The target is the phosphocarrier protein HPr from a Chloroflexota bacterium, and the binder is a nanobody of 113 residues, numbered sequentially along the chain. All structures and effects described here come from a prediction model, so real binding may differ.

Target sequence: MASIDLTVRNPSGLHARPAARFVQAAGRFSSKITVENLDREGSPSIDAKSILLVMTIGVGKGDRIRITALGDDAEPALEALREAVESGLGEPVGT

Starting design: QVQLQESGGGLVQAGGSLRLSCAASGNSISGLTMGWYRQAPGKEREFVAAIASSGKTGYADSVKGRFTISRDNAKNTVYLQMNSLKPEDTAVYYCASMASDYWGQGTQVTVSS

Predicted structure:
Amino acid sequence: MASIDLTVRNPSGLHARPAARFVQAAGRFSSKITVENLDREGSPSIDAKSILLVMTIGVGKGDRIRITALGDDAEPALEALREAVESGLGEPVGT
Amino acid sequence: QVQLQESGGGLVQAGGSLRLSCAASGNSISGLTMGWYRQAPGKEREFVAAIASSGKTGYADSVKGRFTISRDNAKNTVYLQMNSLKPEDTAVYYCASMASDYWGQGTQVTVSS
Repeated sequence: MASIDLTVRNPSGLHARPAARFVQAAGRFSSKITVENLDREGSPSIDAKSILLVMTIGVGKGDRIRITALGDDAEPALEALREAVESGLGEPVGT
Repeated sequence: QVQLQESGGGLVQAGGSLRLSCAASGNSISGLTMGWYRQAPGKEREFVAAIASSGKTGYADSVKGRFTISRDNAKNTVYLQMNSLKPEDTAVYYCASMASDYWGQGTQVTVSS
């Protein structure tokens, strides 16, 4: 089991098209992957491969998230999700 | 924008080996997590292996111990060494960028008994 903490910096956070991109990237791996919103009190850790569940944890611009992966490909999965989030999930993460 | 081109597929007897290559162009893969997928006729595309930019790897249970993914960032290329091939490994093998939706066109691997 491995985890990483990230700050989501794109304008839409994990909503709409960015959420779909996040879920698609998570779904490419065989590991069980969960995500939680560290800046929302009481946030559950939910299935990162479910678009519906990802949108329920209310991740907005500037929120910190914890991504946890369990499985043989957990470390490549976490590195790919870091790449996706840090690049902005299809939105600018500029200045 | 990365463009991916797989090669190295072919016909091989069960127990044999093949090495697939995935040449990338248009952008460097050195910071990207890359992977291999396969799709057999009538089945959905399935995960085979991934390699992070750090070099850490992961494999599907069905290929672990037989397949090895590697990368050569200087050549902008990812490899899949496939040993102890079985007829059930027969598929079109695709290279992909794992964080985004860039895929190669695929290379056919056929394993005869």

The starting design sits against two helices of the target and their neighbouring loops. The binder's CDR3 and framework Y37 gather around target R28, with binder D101 forming a salt bridge to it. Binder T33, A50 and M98 lie against target F29, and binder A99 rests on target A80 and E83. CDR2 follows the helix carrying target E75, P76 and E79, while binder F47, Y59 and K64 meet the acidic loop at target D72 and D73. Each step below makes a mutation in the binder and compares it with the working design, the best so far.

Problem 1. What does T33V, in CDR1, do to the starting design?

Solution. Predicted affinity is far lower. T33 nestles against target F29, P76 and A80 and hydrogen bonds to E83 through both backbone and side chain. With valine, the model cannot place the binder reliably. Valine has nearly the same shape but lacks the hydroxyl, which suggests that the side-chain bond to E83 is essential. T33 stays.

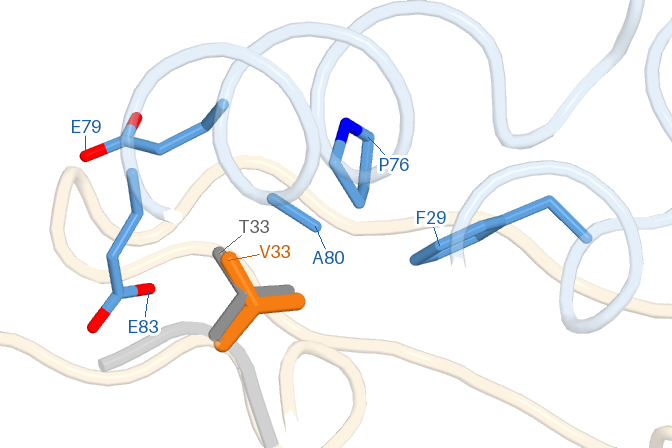
T33V with target F29, P76, E79, A80 and E83; in the close-ups the old side chain is gray, the new one orange and the target's residues blue. Throughout, dashed lines are the polar contacts of just the one model drawn; the text counts only contacts that most of the models share.

Problem 2. How does L32W, next door in CDR1, fare?

Solution. It comes out ahead in the prediction and joins the working design. Leucine and tryptophan both only graze target E83. The gains lie in CDR3, where the backbone of binder S97 now hydrogen bonds to target R28 and binder A99 reaches target A84. The larger ring may act indirectly, by settling that loop against the target.

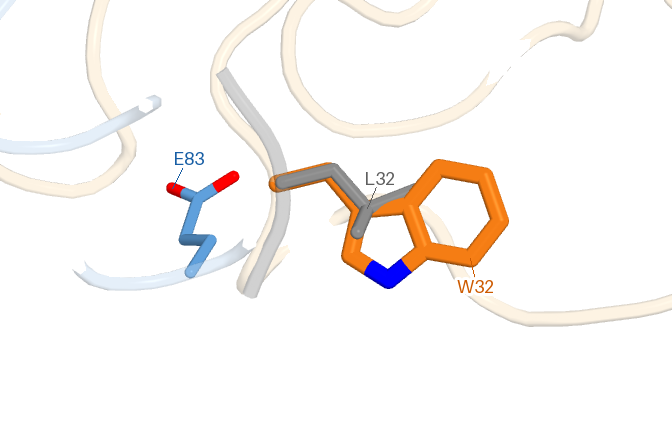
L32W with target E83.

Problem 3. What follows from S53D in CDR2?

Solution. It is expected to hurt, so serine is retained. Either residue makes only marginal contact with target E79. Aspartate brings a negative charge toward that glutamate without adding a bond, a plausible source of the penalty.

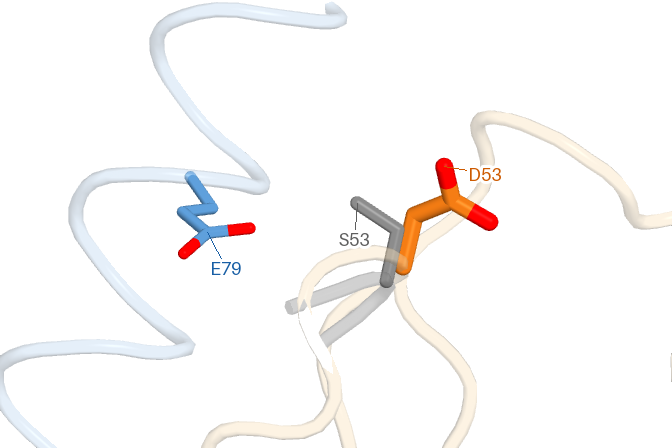
S53D with target E79.

Problem 4. What about S53A at the same position?

Solution. This mutation scores above the working design and is carried forward. Alanine hardly meets target E79 either, but its neighbour, binder S54, adds a backbone hydrogen bond to that glutamate. A small, uncharged residue may let the CDR2 turn present its backbone more favorably.

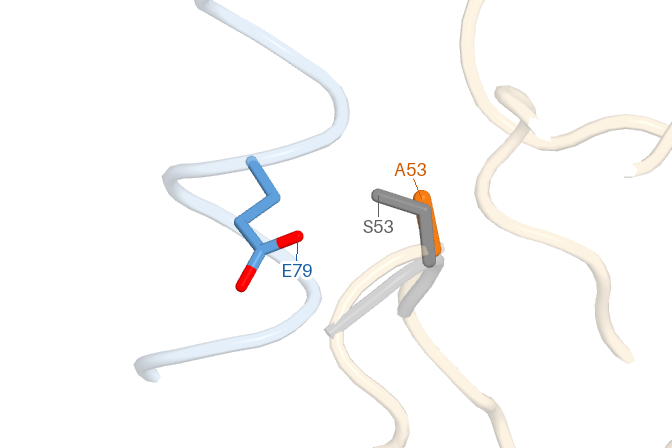
S53A with target E79.

Problem 5. The working design is now L32W/S53A. How does S97N, in CDR3, compare?

Solution. The prediction is about level, and the mutation is not adopted. The backbone hydrogen bond from position 97 to target R28 fades to a slight touch, while binder W32 settles against target E83. The loss and the gain may cancel.

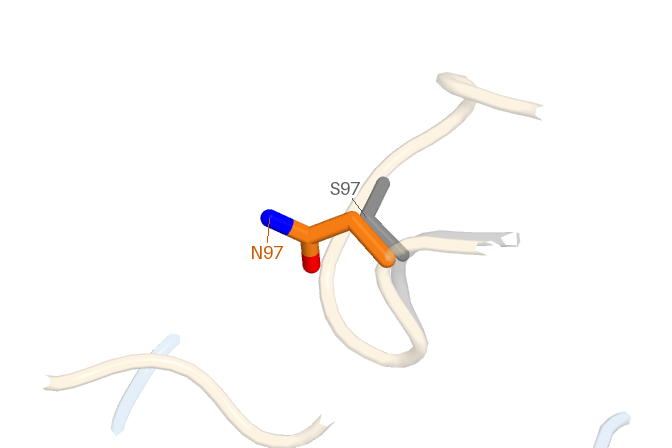
S97N, with no target residue close enough to be drawn.

Problem 6. And if the mutation is S97T?

Solution. Predicted affinity is higher, and T97 enters the working design. Threonine keeps the backbone hydrogen bond to target R28 and adds no contact, so the contacts do not explain the gain. One possibility is that its branched side chain steadies the backbone while preserving serine's hydroxyl.

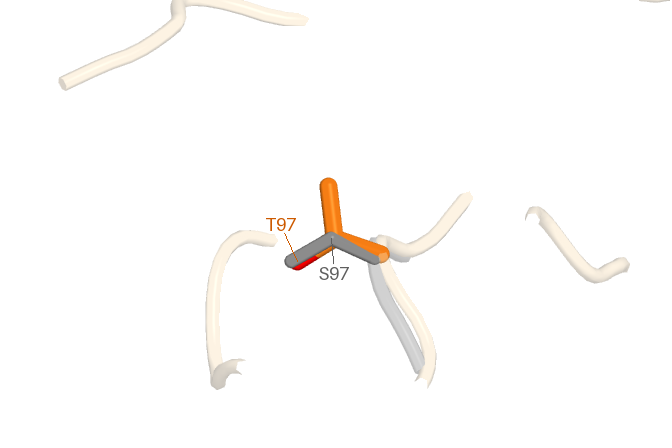
S97T, with no target residue close enough to be drawn.

Problem 7. Starting from L32W/S53A/S97T, what is the effect of G31K in CDR1?

Solution. Little change is expected, so glycine remains. Lysine could in principle pair with target E83, but like glycine it only skims that residue. An opposite charge nearby seems to offer little unless a salt bridge actually forms.

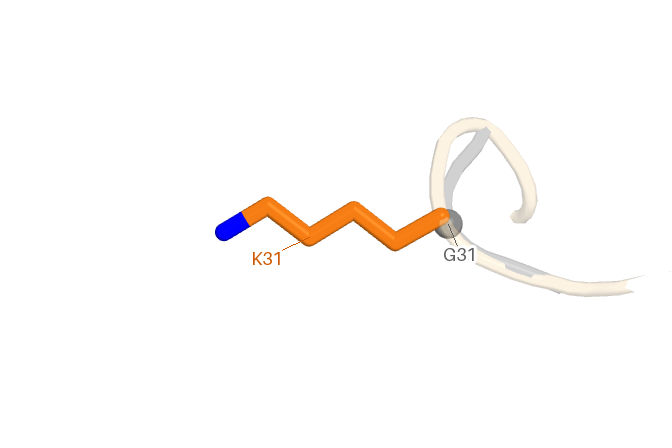
G31K, with no target residue close enough to be drawn.

Problem 8. How does S28T, earlier in CDR1, affect the design?

Solution. The two versions score about the same, and serine stays. Binder position 28 has no lasting contact with the target in either, so the added methyl group has nothing there to engage.

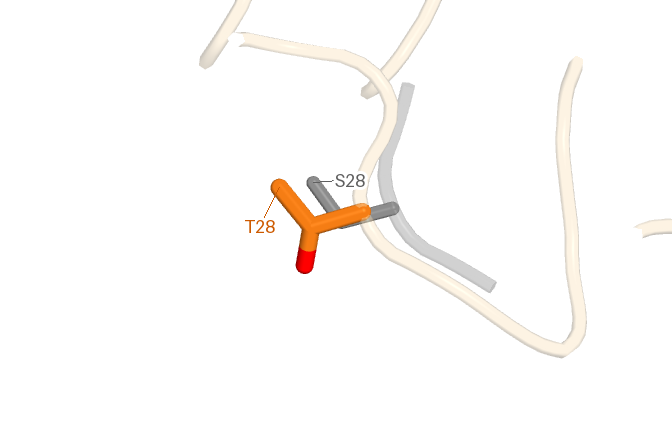
S28T, with no target residue close enough to be drawn.

Problem 9. What does A99V do in CDR3?

Solution. Predicted affinity is essentially unchanged, and alanine is kept. Valine covers the same target residues, A80, E83 and A84. Elsewhere, binder A50 loses contact with target P76 and binder S100 loses its backbone hydrogen bond to target R28. The extra nonpolar bulk appears to fit, though any benefit may be offset by these shifts.

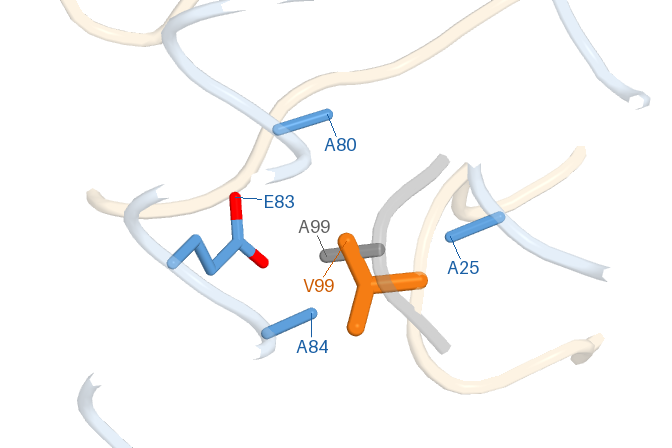
A99V with target A25, A80, E83 and A84.

Problem 10. How does A99W compare with the working design?

Solution. It is inferior by the score and is set aside. Tryptophan keeps target E83 and A84, leaves A80, and stretches to R21, S87 and L89. Binder S100 again loses its bond to target R28. The ring seems too large for the spot alanine occupies, and its wider reach does not make up for the poorer seating.

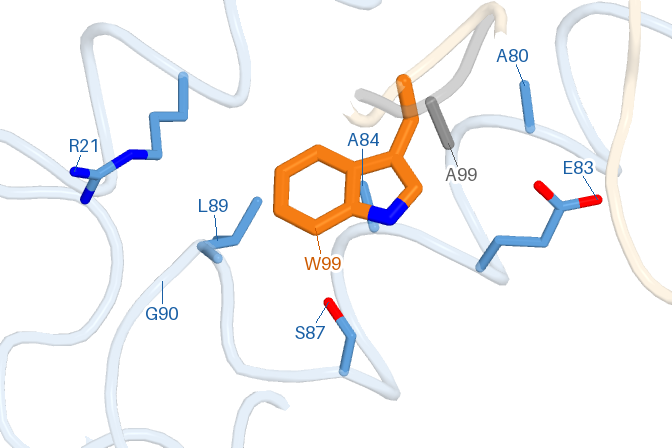
A99W with target R21, A80, E83, A84, S87, L89 and G90.

Problem 11. What happens with S54D in CDR2?

Solution. The variant falls far behind in the prediction and is dropped. S54 hydrogen bonds to target E79 through both its backbone and its hydroxyl. Aspartate holds no stable contact with the target, and binder A52 also comes away from target P76. Replacing a hydrogen-bond donor with a negative charge opposite a glutamate probably pushes this part of the loop off the helix.

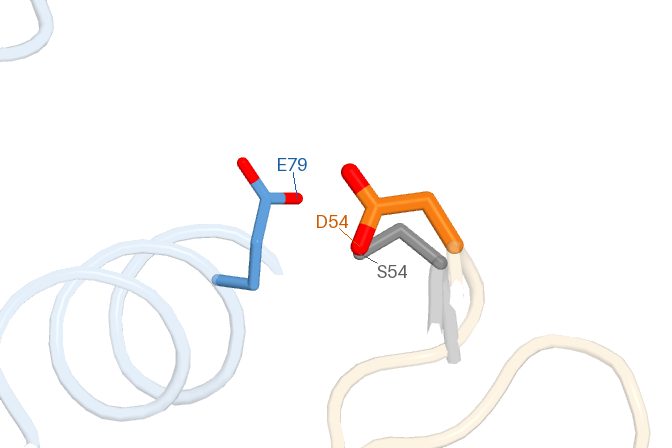
S54D with target E79.

Problem 12. What is the result of Y59L, at the end of CDR2?

Solution. It is expected to hurt badly, so tyrosine stays. The backbone of Y59 hydrogen bonds to target D72, whereas leucine scarcely reaches it, and binder D61 ends up near the like charge of D72. Although the lost bond belongs to the backbone, the tyrosine side chain may be what holds this segment in position.

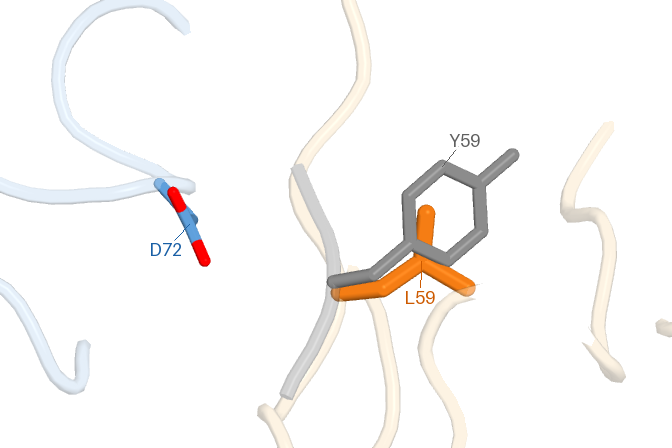
Y59L with target D72.

Problem 13. How does T57Y, also in CDR2, turn out?

Solution. It is roughly even by the score and is not taken up. Threonine and tyrosine both just brush target D72 and P76. The position evidently has room for a large ring, but the ring finds no new partner.

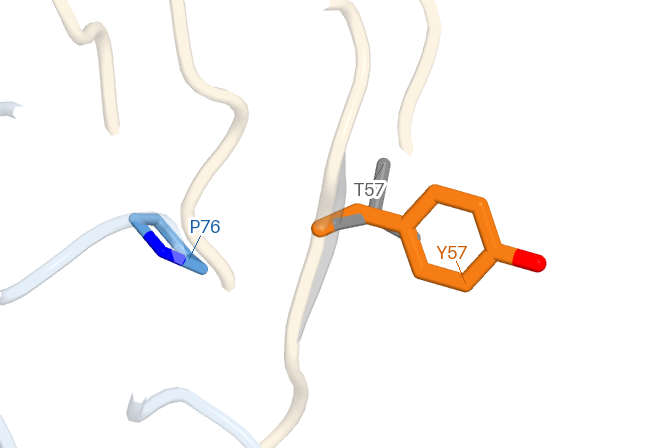
T57Y with target P76.

Problem 14. What does T57L do there?

Solution. Predicted affinity is much lower, and the mutation is discarded. The light contacts with target D72 and P76 persist, but binder Y59 loses its backbone bond to D72 and binder D61 moves close to that aspartate. The same pattern appears with Y59L, which points to a disturbed fit at the acidic loop. Size alone cannot be the cause, since tyrosine is tolerated.

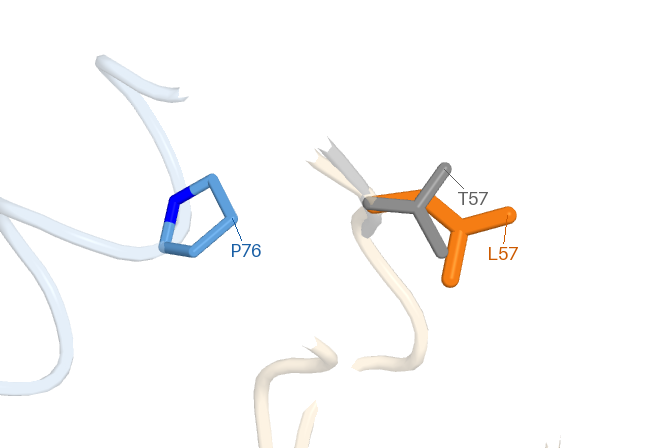
T57L with target P76.

Problem 15. And T57K?

Solution. The prediction shows no real difference, so T57 remains. Lysine stays at the fringe of target D72 and P76 and forms no salt bridge. Threonine, tyrosine and lysine all carry a polar group that leucine lacks, which may matter here, though the contacts do not establish it.

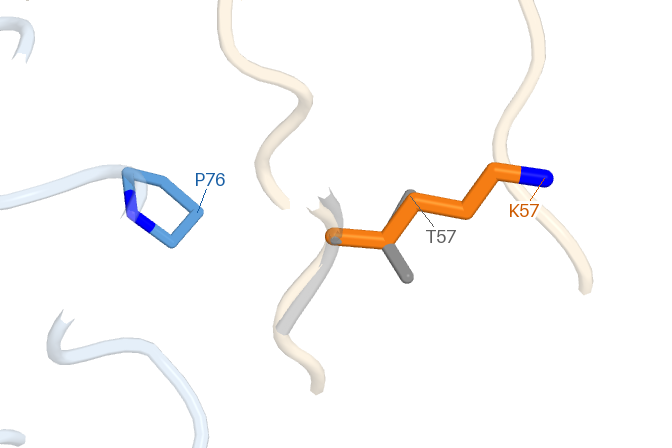
T57K with target P76.

Problem 16. Back in CDR3, what comes of A99R?

Solution. It scores far below the working design and is rejected. Alanine fits against target A80, E83 and A84, but with arginine the model finds no dependable arrangement of the complex. Pairing with E83 might look attractive, yet a long, charged side chain probably suits the close, largely nonpolar space beside the target's alanines poorly.

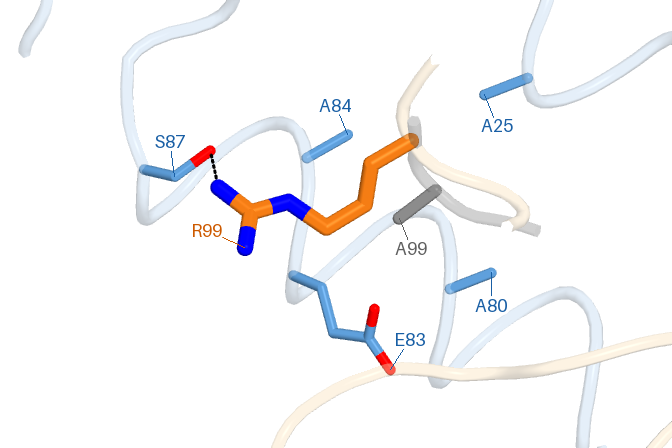
A99R with target A25, A80, E83, A84 and S87.

Problem 17. How does A53R, in CDR2, fare?

Solution. Predicted affinity is lower, and A53 is kept. Arginine, like alanine, makes only glancing contact with target E79, and no salt bridge forms. Since both aspartate and arginine do poorly here, the position seems to prefer a small, neutral residue to either charge.

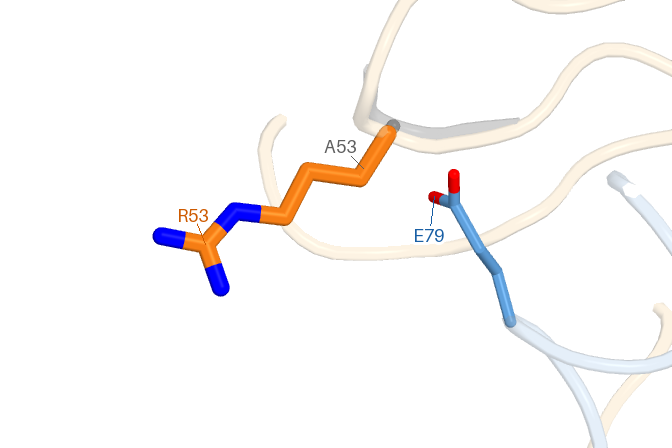
A53R with target E79.

Problem 18. What is the effect of G58L in CDR2?

Solution. The prediction puts it far behind, so glycine stays. G58 lies lightly against target D72, D73 and P76, and the leucine variant yields no trustworthy binding geometry. Glycine's lack of a side chain probably allows the close approach to this loop, which leucine would obstruct.

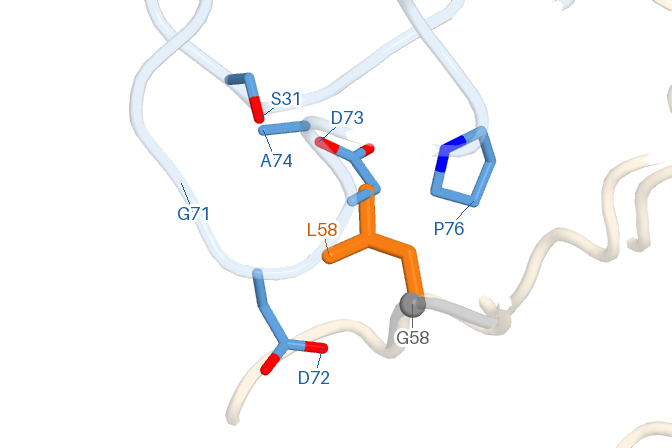
G58L, laid onto the earlier design's pose, with target S31, G71, D72, D73, A74 and P76.

Problem 19. What does A99T do in CDR3?

Solution. It is expected to hurt severely and is not kept. Threonine meets target A80, E83 and A84 just as alanine does, so the contacts give no explanation. Valine, of similar shape, is tolerated, which suggests that the cost comes from burying a hydroxyl without a good partner.

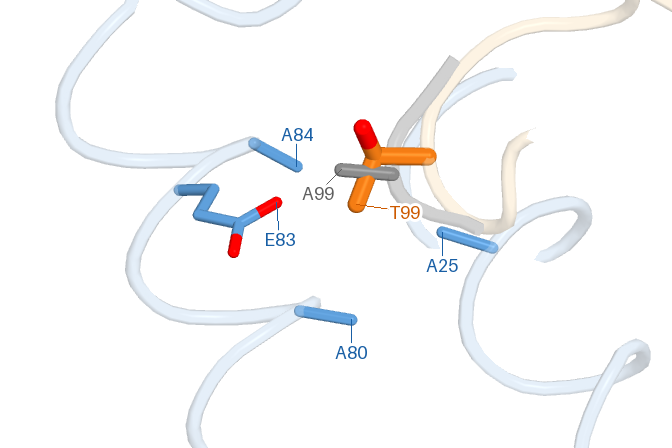
A99T with target A25, A80, E83 and A84.

The best design overall is L32W/S53A/S97T. Its predicted affinity is far higher than that of the starting design, and its interface is modelled with confidence. None of these mutations adds a substantial side-chain contact of its own, so they probably work by positioning the loops.

Final design: QVQLQESGGGLVQAGGSLRLSCAASGNSISGWTMGWYRQAPGKEREFVAAIAASGKTGYADSVKGRFTISRDNAKNTVYLQMNSLKPEDTAVYYCATMASDYWGQGTQVTVSS

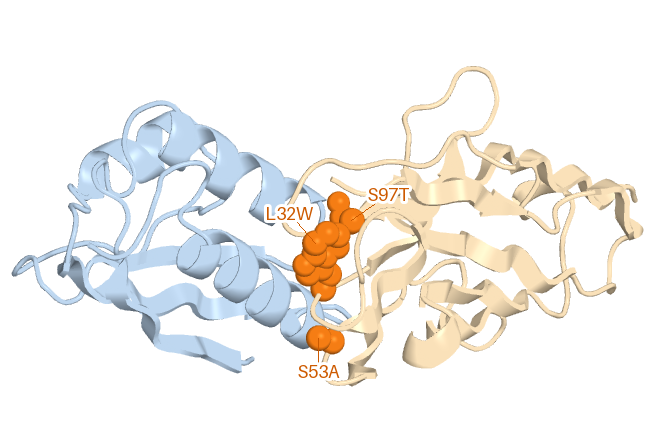
The whole final complex, with the target in pale blue, the binder in pale orange and the side chains that differ from the start as orange spheres.

Against this target, the predictions favor a binder that offers hydrogen-bond donors to the acidic helix: T33 for target E83 and S54 for target E79. They also favor keeping G58 and Y59, which appear to allow a close fit and a backbone bond at target D72. Binder position 99 does best with a small nonpolar side chain against target A80 and A84, alanine or valine. Just behind the contact surface, the preferred residues are tryptophan at 32, alanine at 53 and threonine at 97.

Other parts of the modelled interface are not tested by mutation. Target R28 is held by binder Y37, T97, M98, S100, D101 and W103, and D101 also bonds to target Q24. Binder M98 covers target F29, A50 and A52 cover target P76, and F47 lies against target D73. Binder K56 and K64 form salt bridges with target E75 and D72.

The predictions disfavor losing the hydroxyl at binder position 33, aspartate at 53 or 54, arginine at 53, leucine at 57, 58 or 59, and a bulky or polar residue at 99. They give no reward for a positive charge that merely sits near the target's acidic residues without pairing with them.